# Reshaping a nanobody interface against a DUF4254 protein

The target was a DUF4254 domain-containing protein from Rhodoferax sp.

Target sequence: MQATADDISAFEAAKDCLAYWIDIHNGMIADECGAPMPDIDLLASLRSERSKLARLRAALHISDSAEIARVLGEYGEMLSVWRDQHHPLAA

Starting nanobody: QVQLVESGGGLVQAGGSLRLSCAASERAFNIFNMGWFRQAPGKEREFVAAISWILGSTDYADSVKGRFTISRDNNKNTISLQMNSLKPEDTAVYYCAASYSLDLSSMLGGDLHWGQGTQVTVSS

Co-folded model of the target and the binder:
Amino acid sequence: MQATADDISAFEAAKDCLAYWIDIHNGMIADECGAPMPDIDLLASLRSERSKLARLRAALHISDSAEIARVLGEYGEMLSVWRDQHHPLAA
Amino acid sequence: QVQLVESGGGLVQAGGSLRLSCAASERAFNIFNMGWFRQAPGKEREFVAAISWILGSTDYADSVKGRFTISRDNNKNTISLQMNSLKPEDTAVYYCAASYSLDLSSMLGGDLHWGQGTQVTVSS
Repeated sequence: MQATADDISAFEAAKDCLAYWIDIHNGMIADECGAPMPDIDLLASLRSERSKLARLRAALHISDSAEIARVLGEYGEMLSVWRDQHHPLAA
Repeated sequence: QVQLVESGGGLVQAGGSLRLSCAASERAFNIFNMGWFRQAPGKEREFVAAISWILGSTDYADSVKGRFTISRDNNKNTISLQMNSLKPEDTAVYYCAASYSLDLSSMLGGDLHWGQGTQVTVSS
């Protein structure tokens, strides 16, 4: 079965959503690295989460419509709410 | 380093109610999930309840479903645990915990940040 335009659009949106979360983690890691006394355990946790997101993004396949929908529904919703509530401290 | 401060513990008779609170430090924006664990003397620390900081979705241990309610207040960086219909088996030190993972399931198996604990004692 060939991918439709809607399938391609959903796949790209899911990958973009995960890229956004990876970028948010890049920012949190950079902020913590720049702190006077960086929290090593926090940095390890943030890097581990970033790696998990990167692996999820890399493993995503256009034919896996259930996983694409899960990513959009879960990570997409979290991203939308997070952006509405956040970016308070660093701007 | 995140600081978690529990309050609201105490002594209560069976059938009674108690409300626990946990305040998170100013670095709470790195925390995506929070919850409660408890540890009775001589037993392992066990999961009680968790809530997604972003979405507000919840998960509960079977032993507390229908009796305990976890909630959040994003304006105050706090979570609460409303404990109703308390039983002597609920007696434990209750710990607030936080996860930097986006997945709520990380509360069950990830590396967590812990508060100091607050004692809850339910007398017969």

Every structure here was modelled, and every binding outcome was predicted from those models rather than measured.

## CDR1 and CDR3

Round 1 tried Asn30Ser in the nanobody (numbered sequentially along the chain), and predicted binding was essentially unchanged. Asn30 had rested against target Leu42, whereas the shorter serine only grazed that residue and target Met28, suggesting that the contact mattered little here. The starting design remained the reference, the best design so far.

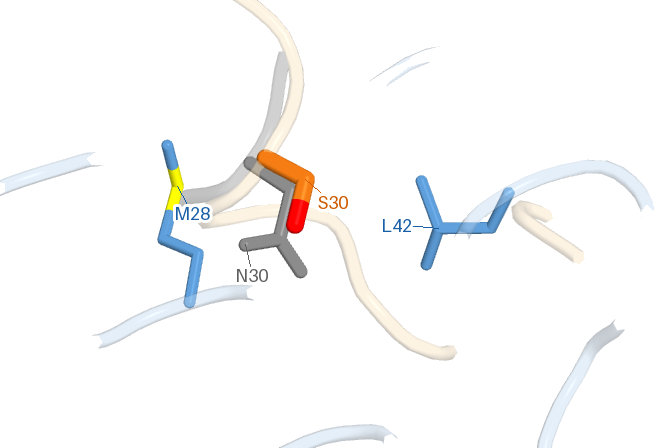
Asn30Ser beside target Met28 and Leu42, with the old side chain gray, the new one orange and target residues blue. Only one of the repeated predictions is pictured each time, with dashes for its possible hydrogen bonds; some don't hold up in repeat predictions, and the text doesn't count them.

In round 2, Arg27Asn + Tyr100Glu was predicted to weaken binding greatly. Arg27 had formed a salt bridge with target Glu32, and Tyr100 had lain against target Leu42 and Ser45. The variant could not be placed reliably, but losing a positive charge and adding a negative one plausibly suited this acidic surface poorly.

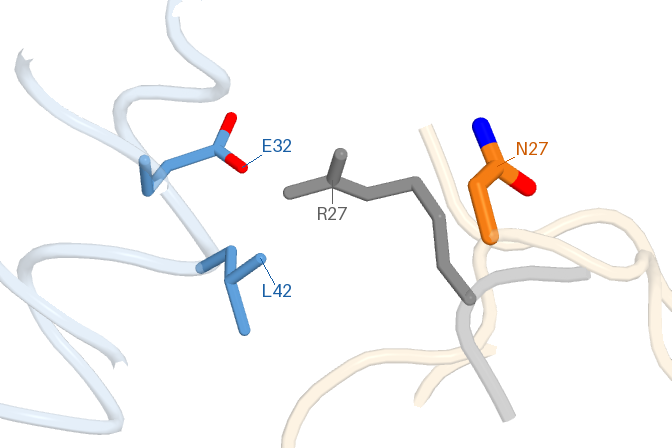
Arg27Asn, overlaid on the reference pose, near target Glu32 and Leu42.

Leu102Phe, in round 3, sharply weakened predicted binding. Leu102 had nestled among target Trp21, His25, Leu53, Tyr75 and Met78, with its backbone hydrogen-bonded to target Glu49. No dependable pose emerged for the variant. Since phenylalanine is also hydrophobic, size or shape was the likely problem.

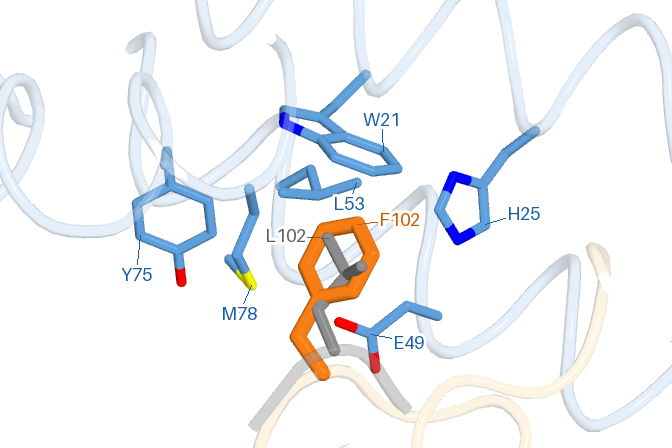
Leu102Phe among target Trp21, His25, Glu49, Leu53, Tyr75 and Met78.

## Around CDR2 and its neighboring loops

Round 4 brought Ile54Trp + Ser101Tyr, which was predicted to weaken binding. Ile54 in CDR2 had covered a hydrophobic patch of target Trp21, Met78, Val81 and Trp82, while Ser101 in CDR3 had hydrogen-bonded to target Glu49 and Lys52. Either large ring might have crowded its site, though the new arrangement was too uncertain to tell.

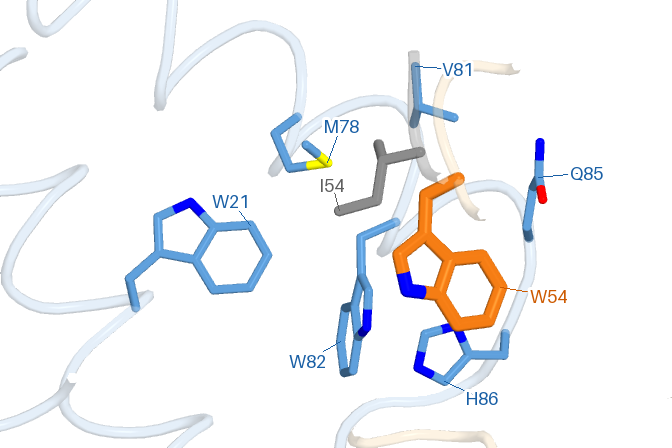
Ile54Trp with target residues including Trp21, Met78, Val81 and Trp82.

With Leu55Trp + Ser101Arg in round 5, binding was predicted to weaken substantially. Leu55 had touched target Glu77, Met78 and Val81. Without a trustworthy pose, the cause remained open: tryptophan added bulk, while arginine put a long, positive side chain where serine had bonded to target Lys52.

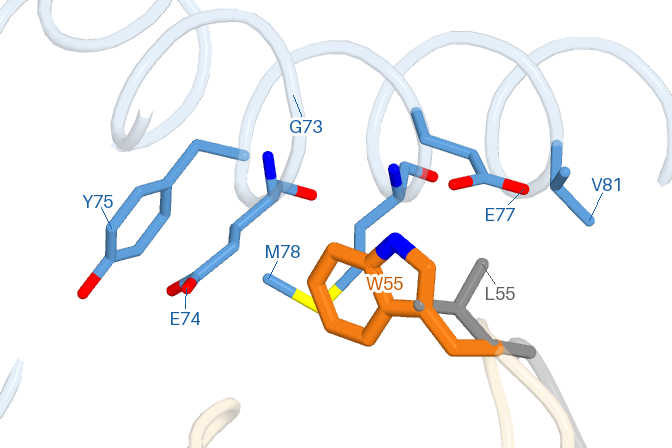
Leu55Trp, overlaid on the reference pose, near target residues including Glu77, Met78 and Val81.

Round 6 brought Phe29Ala + Ile54Leu, which was predicted to strengthen binding. Phe29 in CDR1 had only brushed target Met28 and His86, and alanine made no lasting contact. Leu54 met the same hydrophobic patch as isoleucine, while binder Gln1 lost its contact with target Asp39. Leucine's different branching may have fitted better, or removing the ring may have eased CDR1, but the effects could not be separated. Both replacements entered the reference.

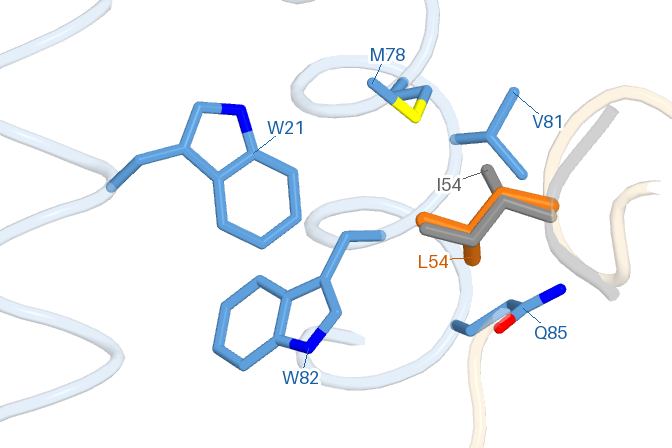
Ile54Leu beside target Trp21, Met78, Val81, Trp82 and Gln85.

Ala29Phe + Asn30Ser, in round 7, weakened predicted binding. The restored phenylalanine found no stable partner, and serine only skimmed target Met28, Leu42 and Leu46, where Asn30 had leaned on the first two. Asn30Ser had been neutral earlier, which cast suspicion on Phe29, although the background had since changed.

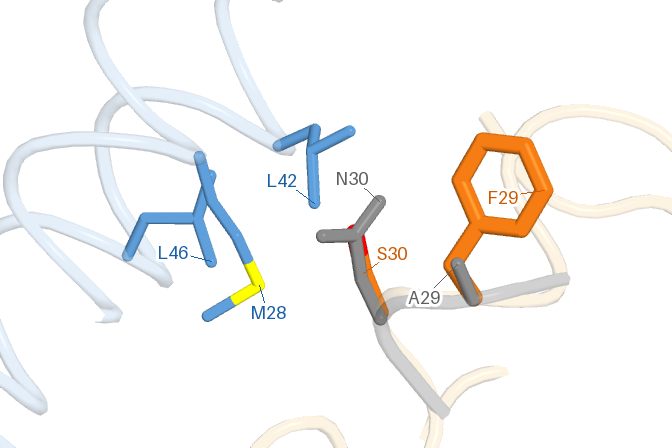
Ala29Phe + Asn30Ser near target Met28, Leu42 and Leu46.

In round 8, Ser52Asn + Trp53Leu was predicted to strengthen binding. Neither original CDR2 residue had held a steady contact, and afterward Asn52 merely grazed target Met78 while Leu53 stayed unengaged. The contacts did not explain the gain, though an effect on loop shape was possible. The pair was carried forward.

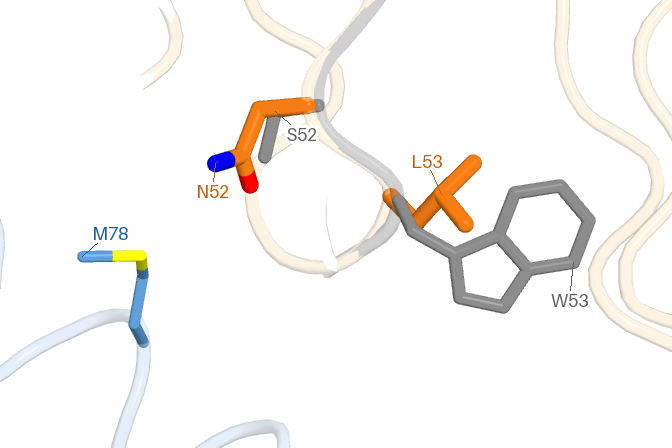
Ser52Asn + Trp53Leu near target Met78.

Round 9 tested Leu55Trp alone, and predicted binding weakened sharply. Leucine had rested on target Glu77 and Met78, but tryptophan kept only Glu77. Over in CDR3, binder Ser101 lost its hydrogen bond and Asp103 its salt bridge to target Lys52, suggesting that the bulky ring disturbed how the whole nanobody sat.

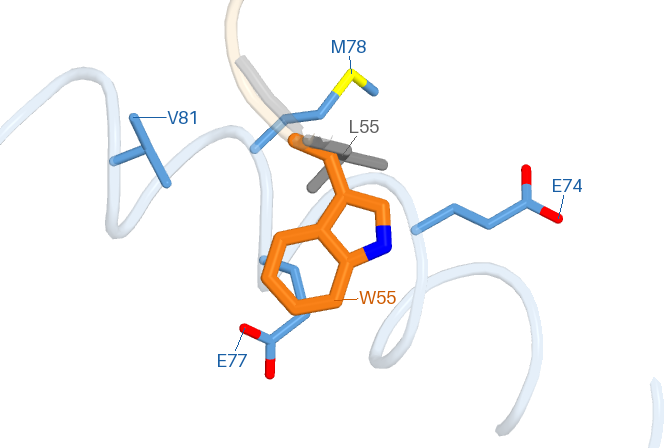
Leu55Trp beside target Glu74, Glu77, Met78 and Val81.

Leu54Asp + Ser101Gly, in round 10, was predicted to weaken binding greatly. The modelled pose was unreliable, but both changes had plausible costs. Aspartate brought a charge to the hydrophobic patch around target Val81 and Trp82, and glycine lacked the hydroxyl available for bonding to target Glu49 and Lys52.

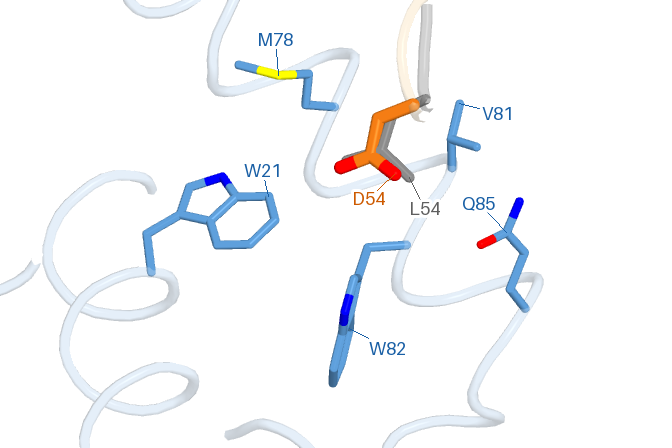
Leu54Asp, overlaid on the reference pose, near target Trp21, Met78, Val81, Trp82 and Gln85.

## The surface around target Leu42

Round 11 combined Tyr100Phe + Ser101Gly and weakened predicted binding. Phenylalanine preserved tyrosine's packing against target Leu42 and Ser45, whereas glycine gave up the hydrogen bonds to target Glu49 and Lys52. Binder Arg27 and Asn30 also lost packing, including against target Leu42, although binder Asp103 gained some against target Tyr75. The missing hydrogen bonds seemed the likelier cause, but neither replacement was tested alone.

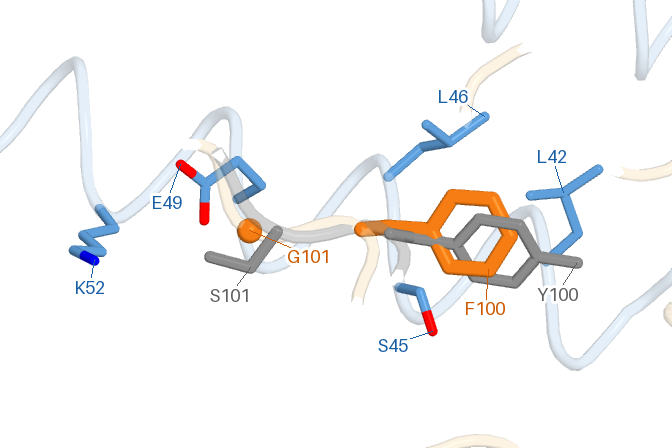
Tyr100Phe + Ser101Gly with target Leu42, Ser45, Leu46, Glu49 and Lys52.

Ile31Pro, in round 12, strengthened predicted binding. Neither residue steadily touched the target, yet nearby contacts shifted. Binder Val2 gained a backbone hydrogen bond to target Asp39 and packing against Leu42, and binder Arg27 bonded to the backbone of target Met37. In exchange, Arg27 lost packing against target Glu32, and binder Asn30 left target Met28 and Leu42. Proline restricts the backbone, so it may have held CDR1 in a more favorable shape. This variant became the reference.

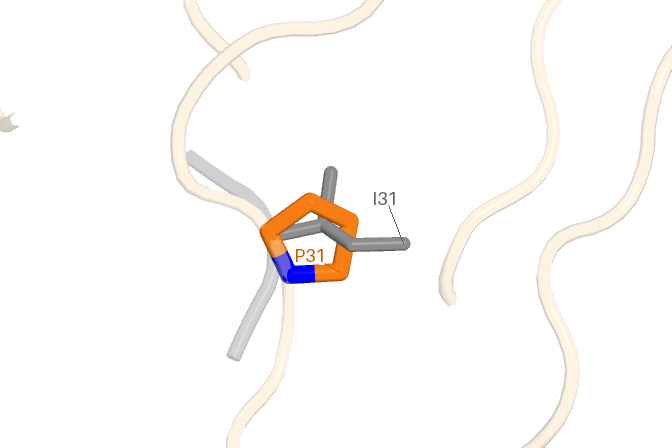
Ile31Pro, with no target residue close enough to be drawn.

## The pocket around target Trp21 and Tyr75, and its rim

In round 13, Leu102Phe + Asp103Leu was predicted to weaken binding severely. Phe102 touched more of the pocket than leucine had, but Leu103 merely lay against target Glu74, giving up aspartate's salt bridges to target Lys52 and Arg70 and its hydrogen bond to Tyr75. Binder Phe32, Leu54 and Tyr100 also lost some packing. As round 3 had suggested, a fuller pocket was not necessarily a better fit.

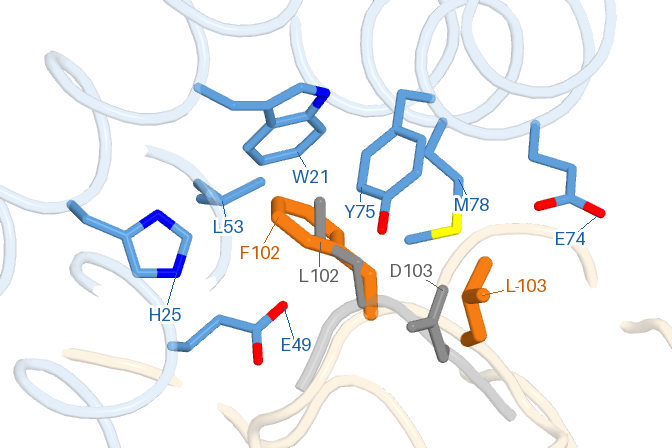
Leu102Phe + Asp103Leu among target Trp21, His25, Glu49, Leu53, Glu74, Tyr75 and Met78.

Round 14 tried Leu102Glu, which weakened predicted binding. Glutamate kept much of the packing and hydrogen-bonded to target His25, but it lost target Leu53 and sat near the like charge of target Glu49. Binder Asp103 also lost its salt bridge to target Lys52. The penalty was smaller than phenylalanine's had been, perhaps because a flexible chain was easier to accommodate than a ring.

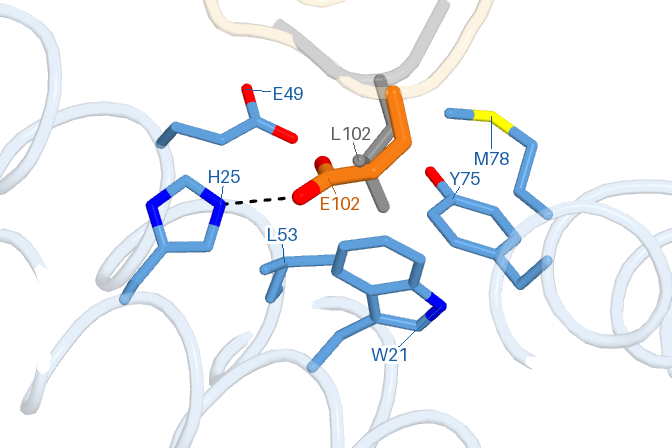
Leu102Glu among target Trp21, His25, Glu49, Leu53, Tyr75 and Met78.

With Tyr100Asn + Leu102Gln in round 15, predicted binding weakened greatly. Asn100 still reached target Ser45 but no longer Leu42 or Leu46, and Gln102 lost target Leu53. Both replacements offered polar amides to largely nonpolar surfaces, so lost hydrophobic packing was a reasonable explanation.

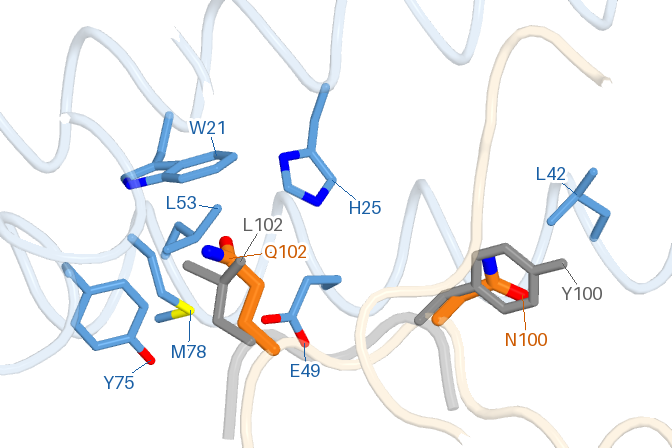
Tyr100Asn + Leu102Gln with target residues including Trp21, Leu42, Leu53, Tyr75 and Met78.

Leu55Val + Asp103Tyr, in round 16, was predicted to weaken binding sharply. Valine retained contact with target Glu77 and Met78. Tyrosine hydrogen-bonded to target Arg70 and Glu74 and lay against Glu74 and Tyr75, but the salt bridges disappeared, as did the bond from binder Ser101 to target Lys52. The new neutral contacts may not have repaid the lost charge pairing, though valine could also have contributed.

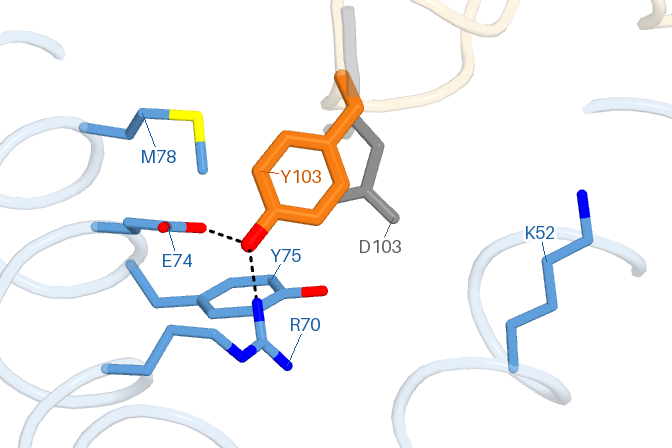
Asp103Tyr beside target Lys52, Arg70, Glu74, Tyr75 and Met78.

Round 17 paired Phe32Tyr + Asn52Ser and left predicted binding about the same. Tyr32 kept its ring against target Trp21 and His25, trading contact with target Met28 and Met78 for a hydrogen bond to His25. Ser52 gave up a glancing touch on target Met78. Gains and losses may have balanced, and the reference stood.

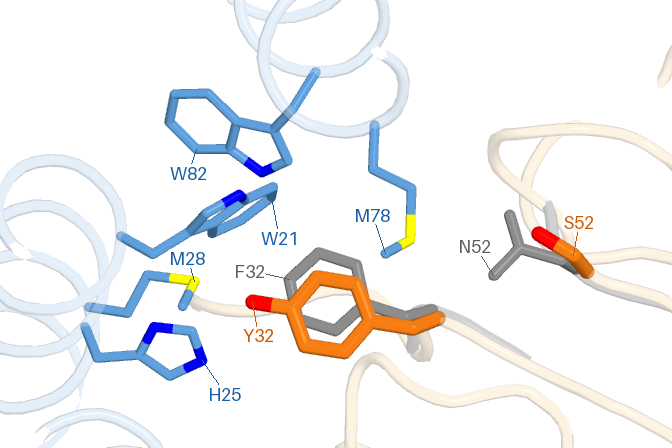
Phe32Tyr + Asn52Ser near target Trp21, His25, Met28, Met78 and Trp82.

## The whole interface

The best design was the reference from round 12, carrying Phe29Ala + Ile31Pro + Ser52Asn + Trp53Leu + Ile54Leu. Together, these replacements were predicted to strengthen binding greatly over the start, and the interface was modelled with confidence.

Final nanobody: QVQLVESGGGLVQAGGSLRLSCAASERAANPFNMGWFRQAPGKEREFVAAINLLLGSTDYADSVKGRFTISRDNNKNTISLQMNSLKPEDTAVYYCAASYSLDLSSMLGGDLHWGQGTQVTVSS

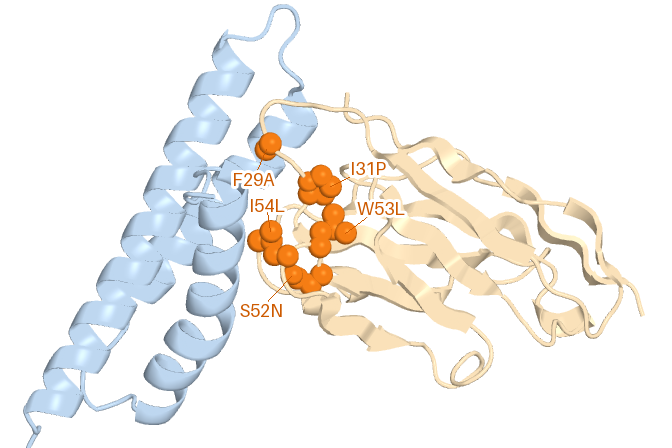
The final complex, with the target pale blue, the binder pale orange and side chains that differ from the start as orange spheres.

At the center of the interface, the predictions favored the original CDR3 contacts. That meant an aromatic ring at binder position 100 over target Leu42 and Leu46, and a small hydrogen-bonding serine at 101 for target Glu49 and Lys52. It also meant leucine at 102 in the pocket, and a negative charge at 103 for target Lys52 and Arg70. Only Leu102 was probed alone, so the other preferences were less certain.

Around this center, the models favored leucines at binder positions 54 and 55 along the target helix bearing Met78, an aromatic residue at 32 beside target Trp21, and arginine at 27 facing target Glu32. Every predicted gain included a CDR1 or CDR2 position that had made little or no contact, making such supporting residues promising places to vary. The changes to avoid were large rings at binder positions 55 and 102, polar or charged groups on the hydrophobic patches, and anything that broke the bonds to target Lys52.